The starting design is a helical minibinder that lies across a largely β-stranded face of its target, a DUF3168 domain-containing protein from Azospirillum.

Target sequence: MTTPAGRPCPLIRLYRSLDAMLLHALLKQVEAGGLGTEGESLFLGRAPQETVAGSVFLPRGGSRRDYAQGLRRLSFQVRTHDPDYLAGEAKALAIADALTLRATPAGSCFVTLCLPQHEPLMPHDEAASAFTFIVNYRADWRVA

Starting binder: FKTLEDIIDYLLNRPEIDLKEAVKILKEQGYENLAAYLTPEYSEYVSKKEAYEIIVKALEHFPELVPNVSKEDIERLKKKISQ

Folding the sequences together gives this model.
């Protein structure tokens, strides 16, 4: 995200770069499972306005650089949007299955354990044109 | 205990030992770096066998977590856990 002044912050700090590296690796896991395509229906941070159906990976914080022996922890969420209720729910559940990981190399990351924290949640909204399904995750991981 | 394999074997054969106690045993025996990879708070989501498998696979990828461990030692641990 941007700084409080609204300008993009140059991301040369390893800490923020590491969170994004993990989320991108996890997005690639979902893509490898046939559950979307990066840049078309799988996105980090936000999706383009015109996106009809897709999933967005968002960090929720909680990373620690000096966690024992290089271990880090990231809480994150994936928001799945779809105008079709059943298709959106099924996609959210399938993504949760794809992101249930144990001792899994993923890109430049080694994911010790990644687990969905709950069944998909639907935020309360008025009659929106698309449904949103939210699943929160916790990942324990290190750089490979 | 003489080796890490002895400890893992003991843990696999003692189902009453929970992951918190397993962490304590590993730390007491000098394996605190490896013990950090044993996440007791996830006991509702993974079995104890799965948790021990995770740390053995982590050790395979990062042998520095245990001094003087050989590839042969790791392979024996993997076989023991797959049973």

From helix 3, the binder's N33 and Y37 reach target Q69, with Y37 also meeting L71 and R142. On helix 4, E41 pairs with target R73 and R138, while Y42 and Y45 cover target L113 and L115. Helix 5 runs past target R102, A103 and F110, and the binder's F62, in the following loop, rests against target F110, R142 and A144.

All structures and binding changes here come from computer prediction, with nothing measured in the lab.

## Variant 1: V46I/K48P

V46I/K48P in the binder is predicted to favor binding, and this variant becomes the running best. The loop residue at 46 trades target R102 for L113, plausibly a better partner for an aliphatic side chain. Position 48 has no lasting target contact as lysine or proline, though proline may stiffen the start of helix 5. Binder Y42 also gains a hydrogen bond to target D140, while E64 loses its salt bridge to target R142. Neither edit can be credited alone.

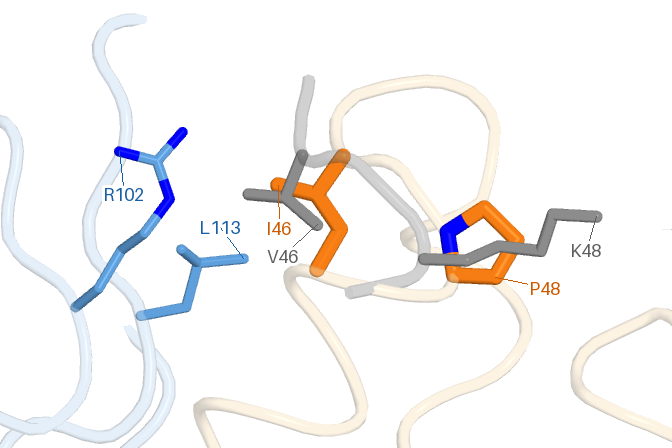
V46I/K48P near target R102 and L113, with old side chains in gray, new ones in orange and target residues in blue. Dashes in these pictures mark polar contacts in a single prediction; the text follows the consensus of the predictions, so the two can differ.

## Variant 2: E41D/Y42V

Under E41D/Y42V, the modelled interaction is disfavored. D41 forms salt bridges with target R73 and R138, so the charge pairing survives. Valine at 42 still meets target L113 but gives up the tyrosine's contacts with R138 and D140, which makes it the likelier cause.

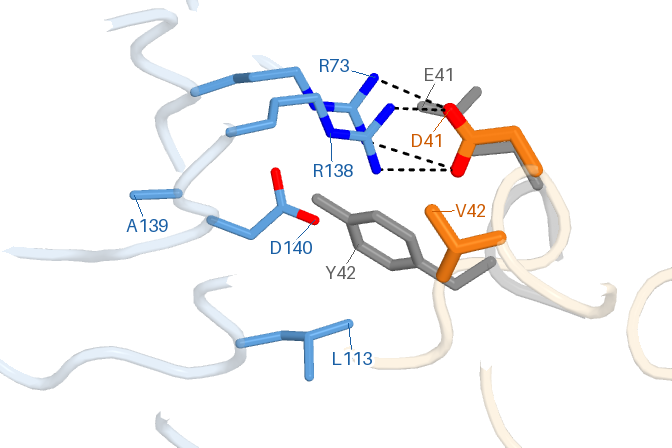
E41D/Y42V among target R73, L113, R138 and D140.

## Variant 3: Y45E/I54R

Once Y45E/I54R is in the sequence, predicted affinity is far lower, and the binder cannot be placed reliably. Y45 normally covers target L115, and I54 lies along target R102. Both become charged, and an arginine at 54 could repel the target's own.

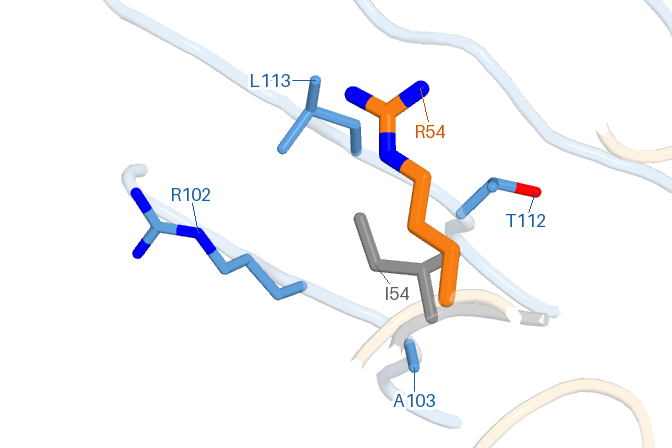
I54R laid onto the earlier design's pose, near target R102, A103, T112 and L113.

## Variant 4: Y37W/H61F

For Y37W/H61F, binding probably stays about the same, so the running best stands. W37 keeps target L71 and R142, reaches F110, and hydrogen-bonds to Q69 instead of R142. F61 adds target A144 to the histidine's P105 and F110. Both sites seem to accept another aromatic ring, but broader contact brings no net gain.

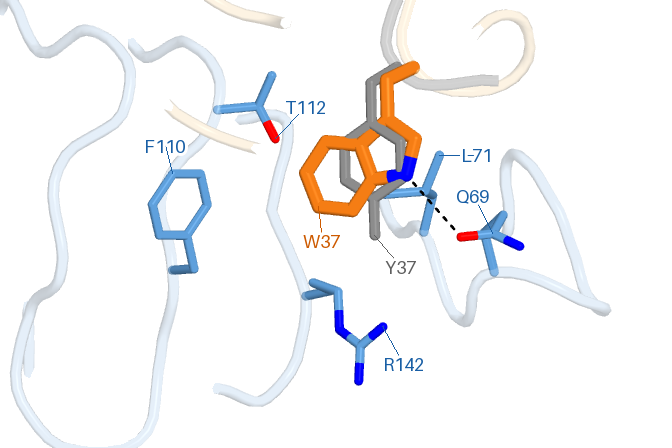
Y37W beside target Q69, L71, F110 and R142.

## Variant 5: Y42L/A58W

Following Y42L/A58W, the complex is predicted to bind far more weakly and has no dependable arrangement. Leucine cannot reproduce the tyrosine's hydrogen bond to target D140. On helix 5, A58 sits against target F110, where tryptophan may be too bulky.

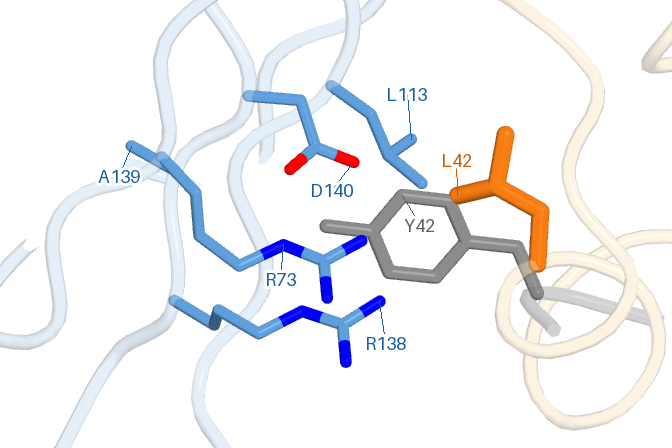
Y42L near target L113, R138 and D140.

## Variant 6: I54M/L65M

If I54M/L65M is introduced, binding is expected to weaken. Position 54 moves from target R102 to A103, while binder position 65 only grazes target Q69 with either side chain. Binder Y42 also loses its hold on target D140, suggesting that the disturbance spreads beyond the edited sites.

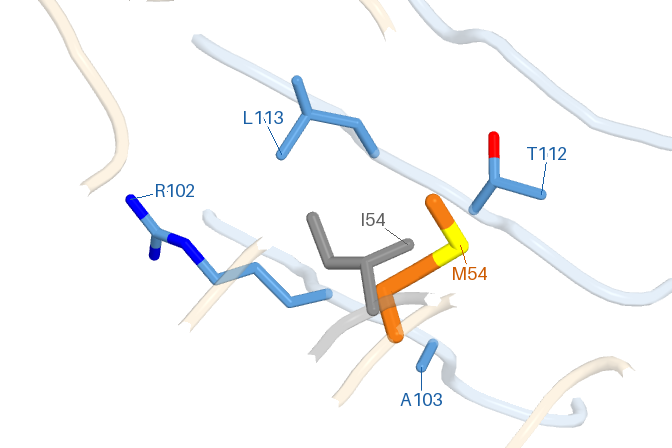
I54M beside target R102 and A103.

## Variant 7: Y45R/L65N

Y45R/L65N strongly disfavors binding in the prediction. R45 stays against target L115 and adds a hydrogen bond to the target's P116 backbone, and N65 remains peripheral. However, binder Y42 leaves target D140, and A58 leaves target F110. The new bond apparently cannot offset these losses.

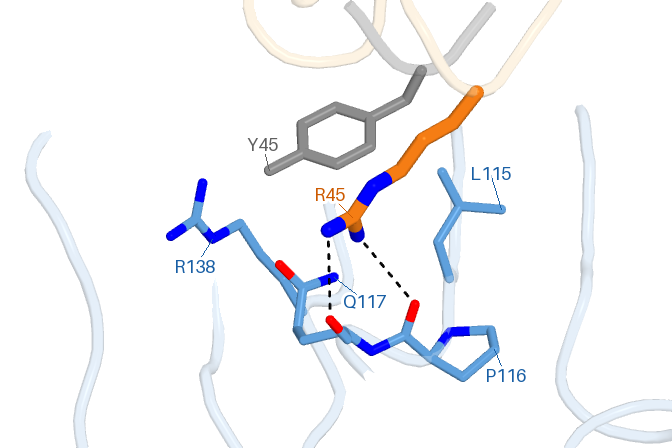
Y45R near target L115, P116 and R138.

## Variant 8: Y42E/L65I

Under Y42E/L65I, the computed interaction is essentially unaffected, and the variant is not kept. E42 retains target L113 and forms a salt bridge with R138, but sits near the like charge of D140. Attraction and repulsion may roughly cancel. I65, like the leucine, only brushes target Q69.

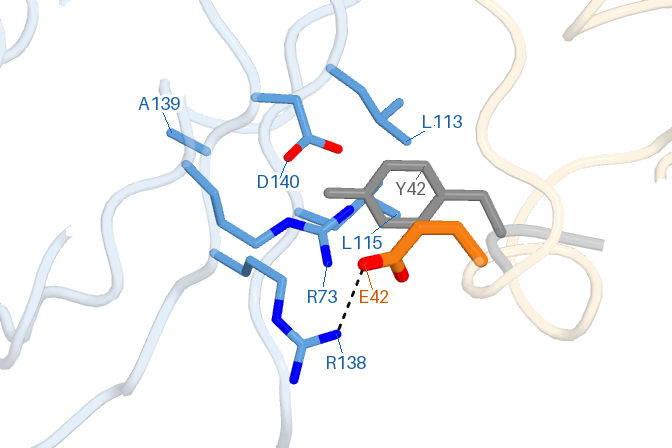
Y42E among target L113, R138 and D140.

## Variant 9: Y42F/H61R

With Y42F/H61R in the sequence, predicted affinity drops sharply, and the binder shifts on the target. F42 keeps target L113 and R138 but has no hydroxyl to offer D140. R61 keeps target F110 and loses P105, while binder A58 comes away from F110. Either edit could drive the shift.

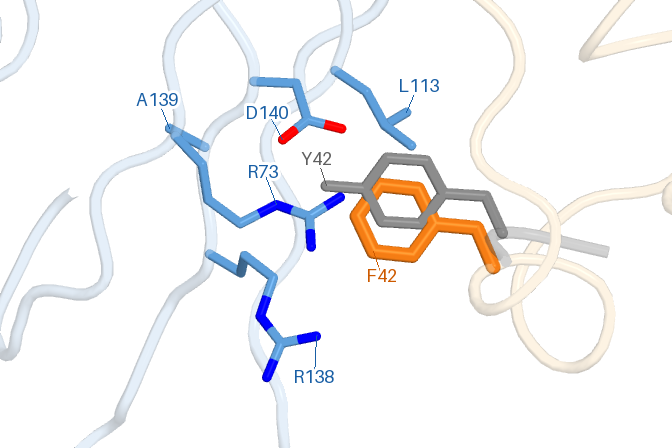
Y42F near target L113, R138 and D140.

## Variant 10: T39P/K57V

For T39P/K57V, binding probably improves, and this is the new running best, carrying V46I/K48P with it. In the loop before helix 4, P39 rests against target R65 where threonine made a hydrogen bond. V57 keeps target A103 and adds F110, a nonpolar patch that should suit valine better than lysine. Binder Y37 and Y42 both pick up target T112. The gain belongs to the pair of edits.

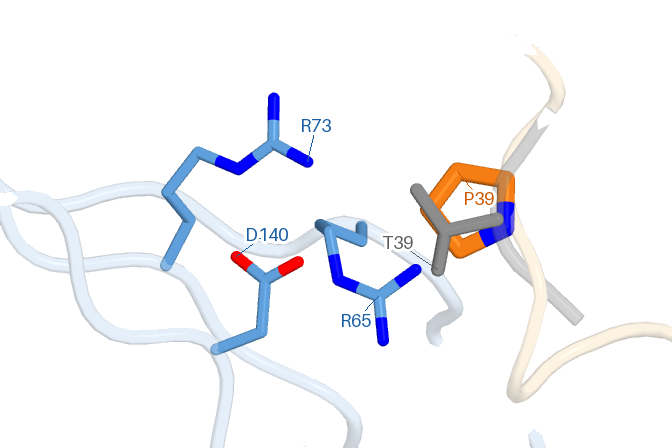
T39P near target R65, R73 and D140.

## Variant 11: E41Q/E53F

Following E41Q/E53F, the modelled complex shows severely impaired binding. Binder E41 loses its salt bridges with target R73 and R138, and the glutamine only skims R73. Binder E53 loses its bridge to target R102, and the phenylalanine finds no stable partner. Removing acids opposite these arginines is the probable cost.

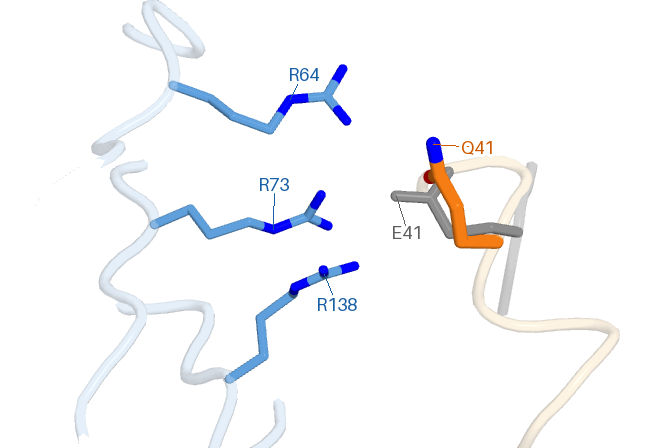
E41Q facing target R64, R73 and R138.

## Variant 12: N33Y/E41Q

If N33Y/E41Q is introduced, binding is expected to weaken greatly. Y33 still touches target Q69, without the asparagine's hydrogen bond, and Q41 again forfeits its salt bridges. The binder moves, and its E53 parts from target R102. This repeat strengthens the case for an acid at 41, though the edit is not isolated.

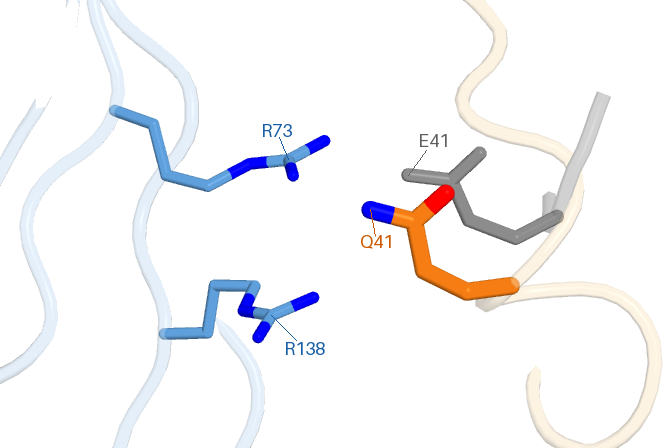
E41Q opposite target R73 and R138.

## Variant 13: A36S/I54F

A36S/I54F is computed to disfavor binding heavily. Position 36 loses its backbone hydrogen bond to target R65, leaving only glancing contacts. F54 spreads over target R102, A103 and T112, yet binder I46 loses target L113 and E53 loses its bridge to R102. The larger ring may displace its neighbors.

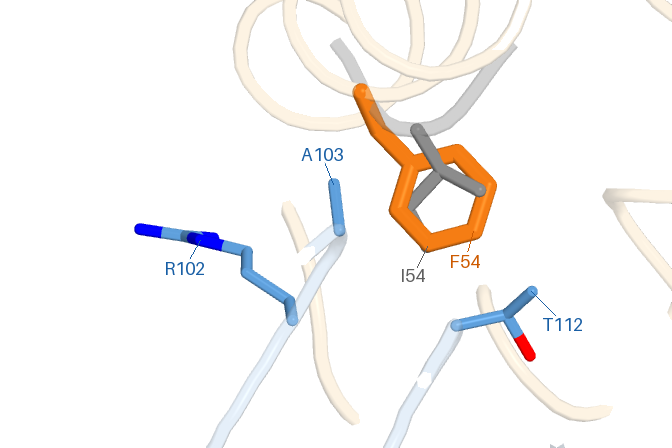
I54F against target R102, A103 and T112.

## Variant 14: Y42F/F62N

Under Y42F/F62N, the predicted interaction is strongly disfavored. F42 stays against the target but cannot hydrogen-bond to T112 or D140. N62 abandons target F110 and A144 and scarcely reaches R142. Both a polar anchor and a hydrophobic one are lost, so their costs cannot be separated.

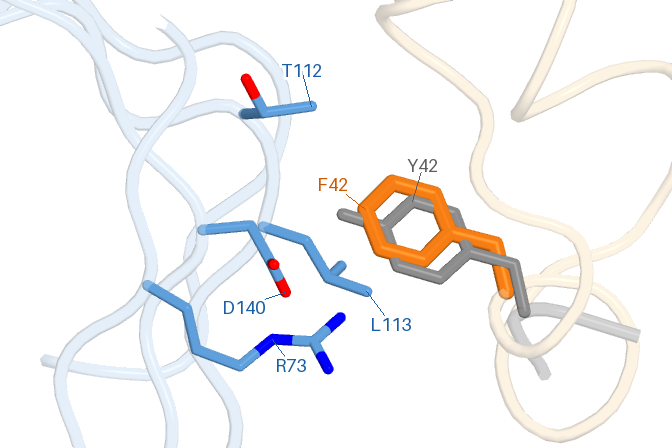
Y42F beside target T112, L113 and D140.

## Variant 15: E41M/I54R

Once E41M/I54R is in place, expected affinity is much lower, and no trustworthy binding geometry emerges. Methionine removes the charge that pairs with target R73 and R138, while arginine brings a like charge toward target R102. Both changes plausibly conflict with this basic surface.

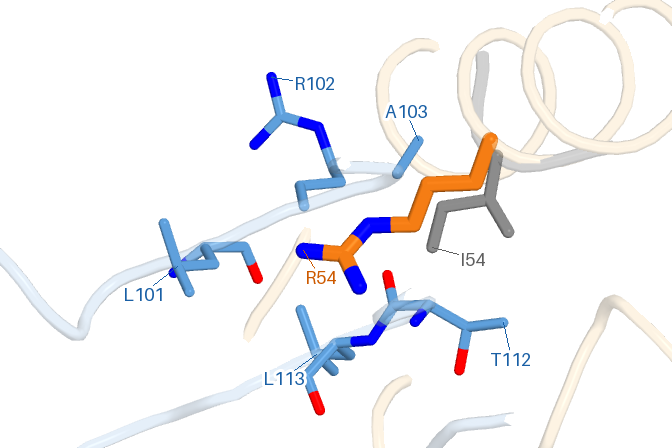
I54R overlaid on the earlier design's pose, near target R102, A103 and T112.

## Variant 16: Y37F/F62Y

For Y37F/F62Y, binding probably deteriorates. Both rings keep their neighbors, but F37 lacks the hydroxyl that bonds to target R142, and the hydroxyl added at 62 gains no bond. Binder E41 also loses its bridge to target R138. A hydroxyl seems worthwhile where it has a partner.

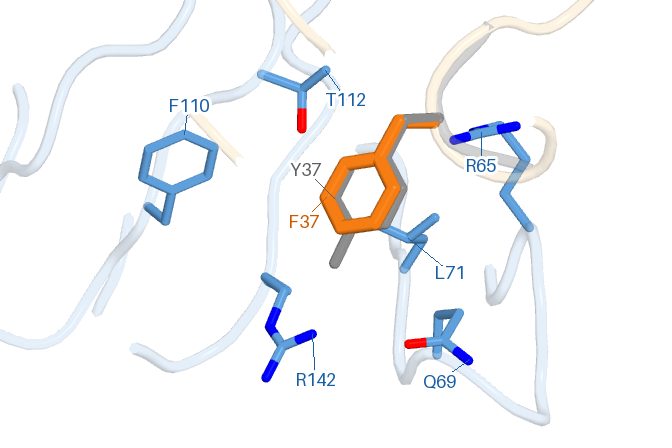
Y37F among target L71, T112 and R142.

## Variant 17: E53F/I54F

Following E53F/I54F, the complex is predicted to bind much less well. F53 makes no persistent contact, and F54 settles on target A103 and T112 instead of R102. Binder E50 lets go of R102 as well, so the grip of helix 5 on that arginine unravels, a likely reason for the drop.

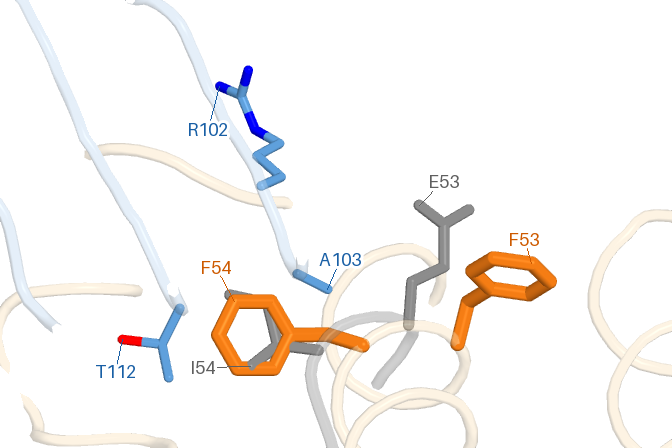
E53F/I54F near target R102, A103 and T112.

## Variant 18: A58P/F62W

If A58P/F62W is introduced, predicted binding weakens drastically, and the binder's position becomes uncertain. Both original residues lie against target F110. Proline may distort helix 5, and tryptophan may overfill the space between target F110, R142 and A144.

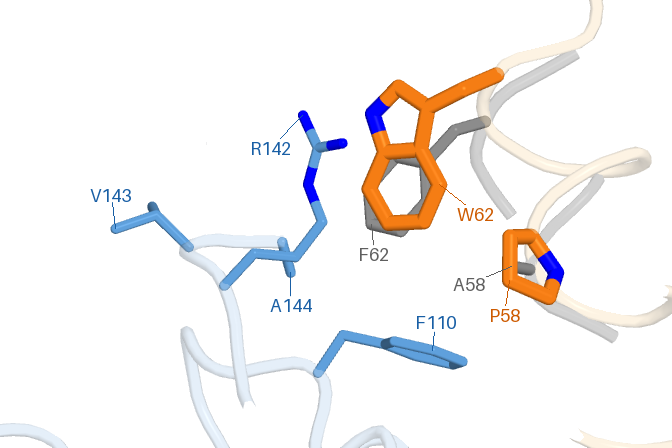
A58P/F62W near target F110, R142 and A144.

## Variant 19: E53N/F62A

E53N/F62A is predicted to disfavor binding severely, again with no reliable placement. Asparagine removes the charge that pairs with target R102, and alanine removes the ring covering target F110, R142 and A144. Either loss could destabilize the complex.

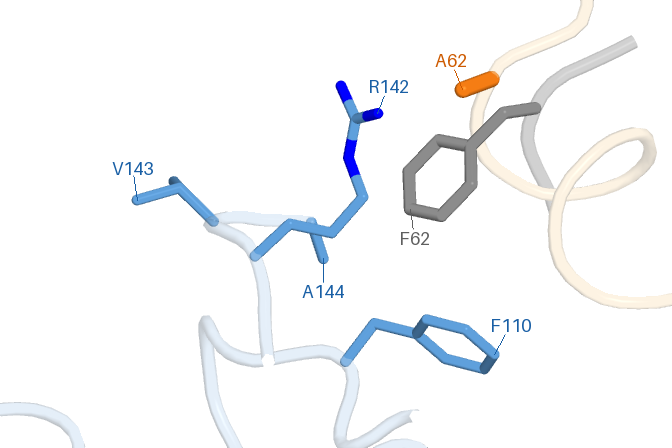
F62A beside target F110, R142 and A144.

## The final design

The overall best is variant 10, which carries T39P/V46I/K48P/K57V. It is predicted to bind far better than the starting design, and its interface is modelled with confidence.

Final binder: FKTLEDIIDYLLNRPEIDLKEAVKILKEQGYENLAAYLPPEYSEYISPKEAYEIIVVALEHFPELVPNVSKEDIERLKKKISQ

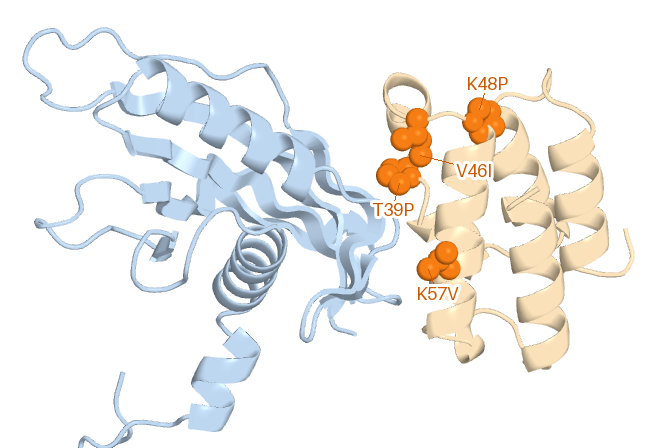
The whole final complex, with the target in pale blue, the binder in pale orange and side chains that differ from the start as orange spheres.

## What the target wants

The predictions favor acids opposite the target's arginines: binder E41 for R73 and R138, and E50 and E53 for R102. They also favor side chains that combine packing with a polar group. Binder Y37 bonds to target R142, and Y42 to target T112 and D140. Tryptophan at 37 and glutamate at 42 appear tolerable, whereas every variant with a purely nonpolar residue at either site fares worse.

The nonpolar patches seem to need a close fit: binder Y45 on target L115, I46 on L113, I54 along R102, and V57, A58, H61 and F62 around F110. Proline at 39 and 48 belongs to the favored set, and binder position 65 makes little contact.

Because the edits come in pairs, lessons about single positions remain inferences. With that limit, the predictions argue against neutralizing the acids at 41 and 53, putting charge at 45 or 54, adding bulk at 54, placing tryptophan or proline at 58, and replacing the phenylalanine at 62.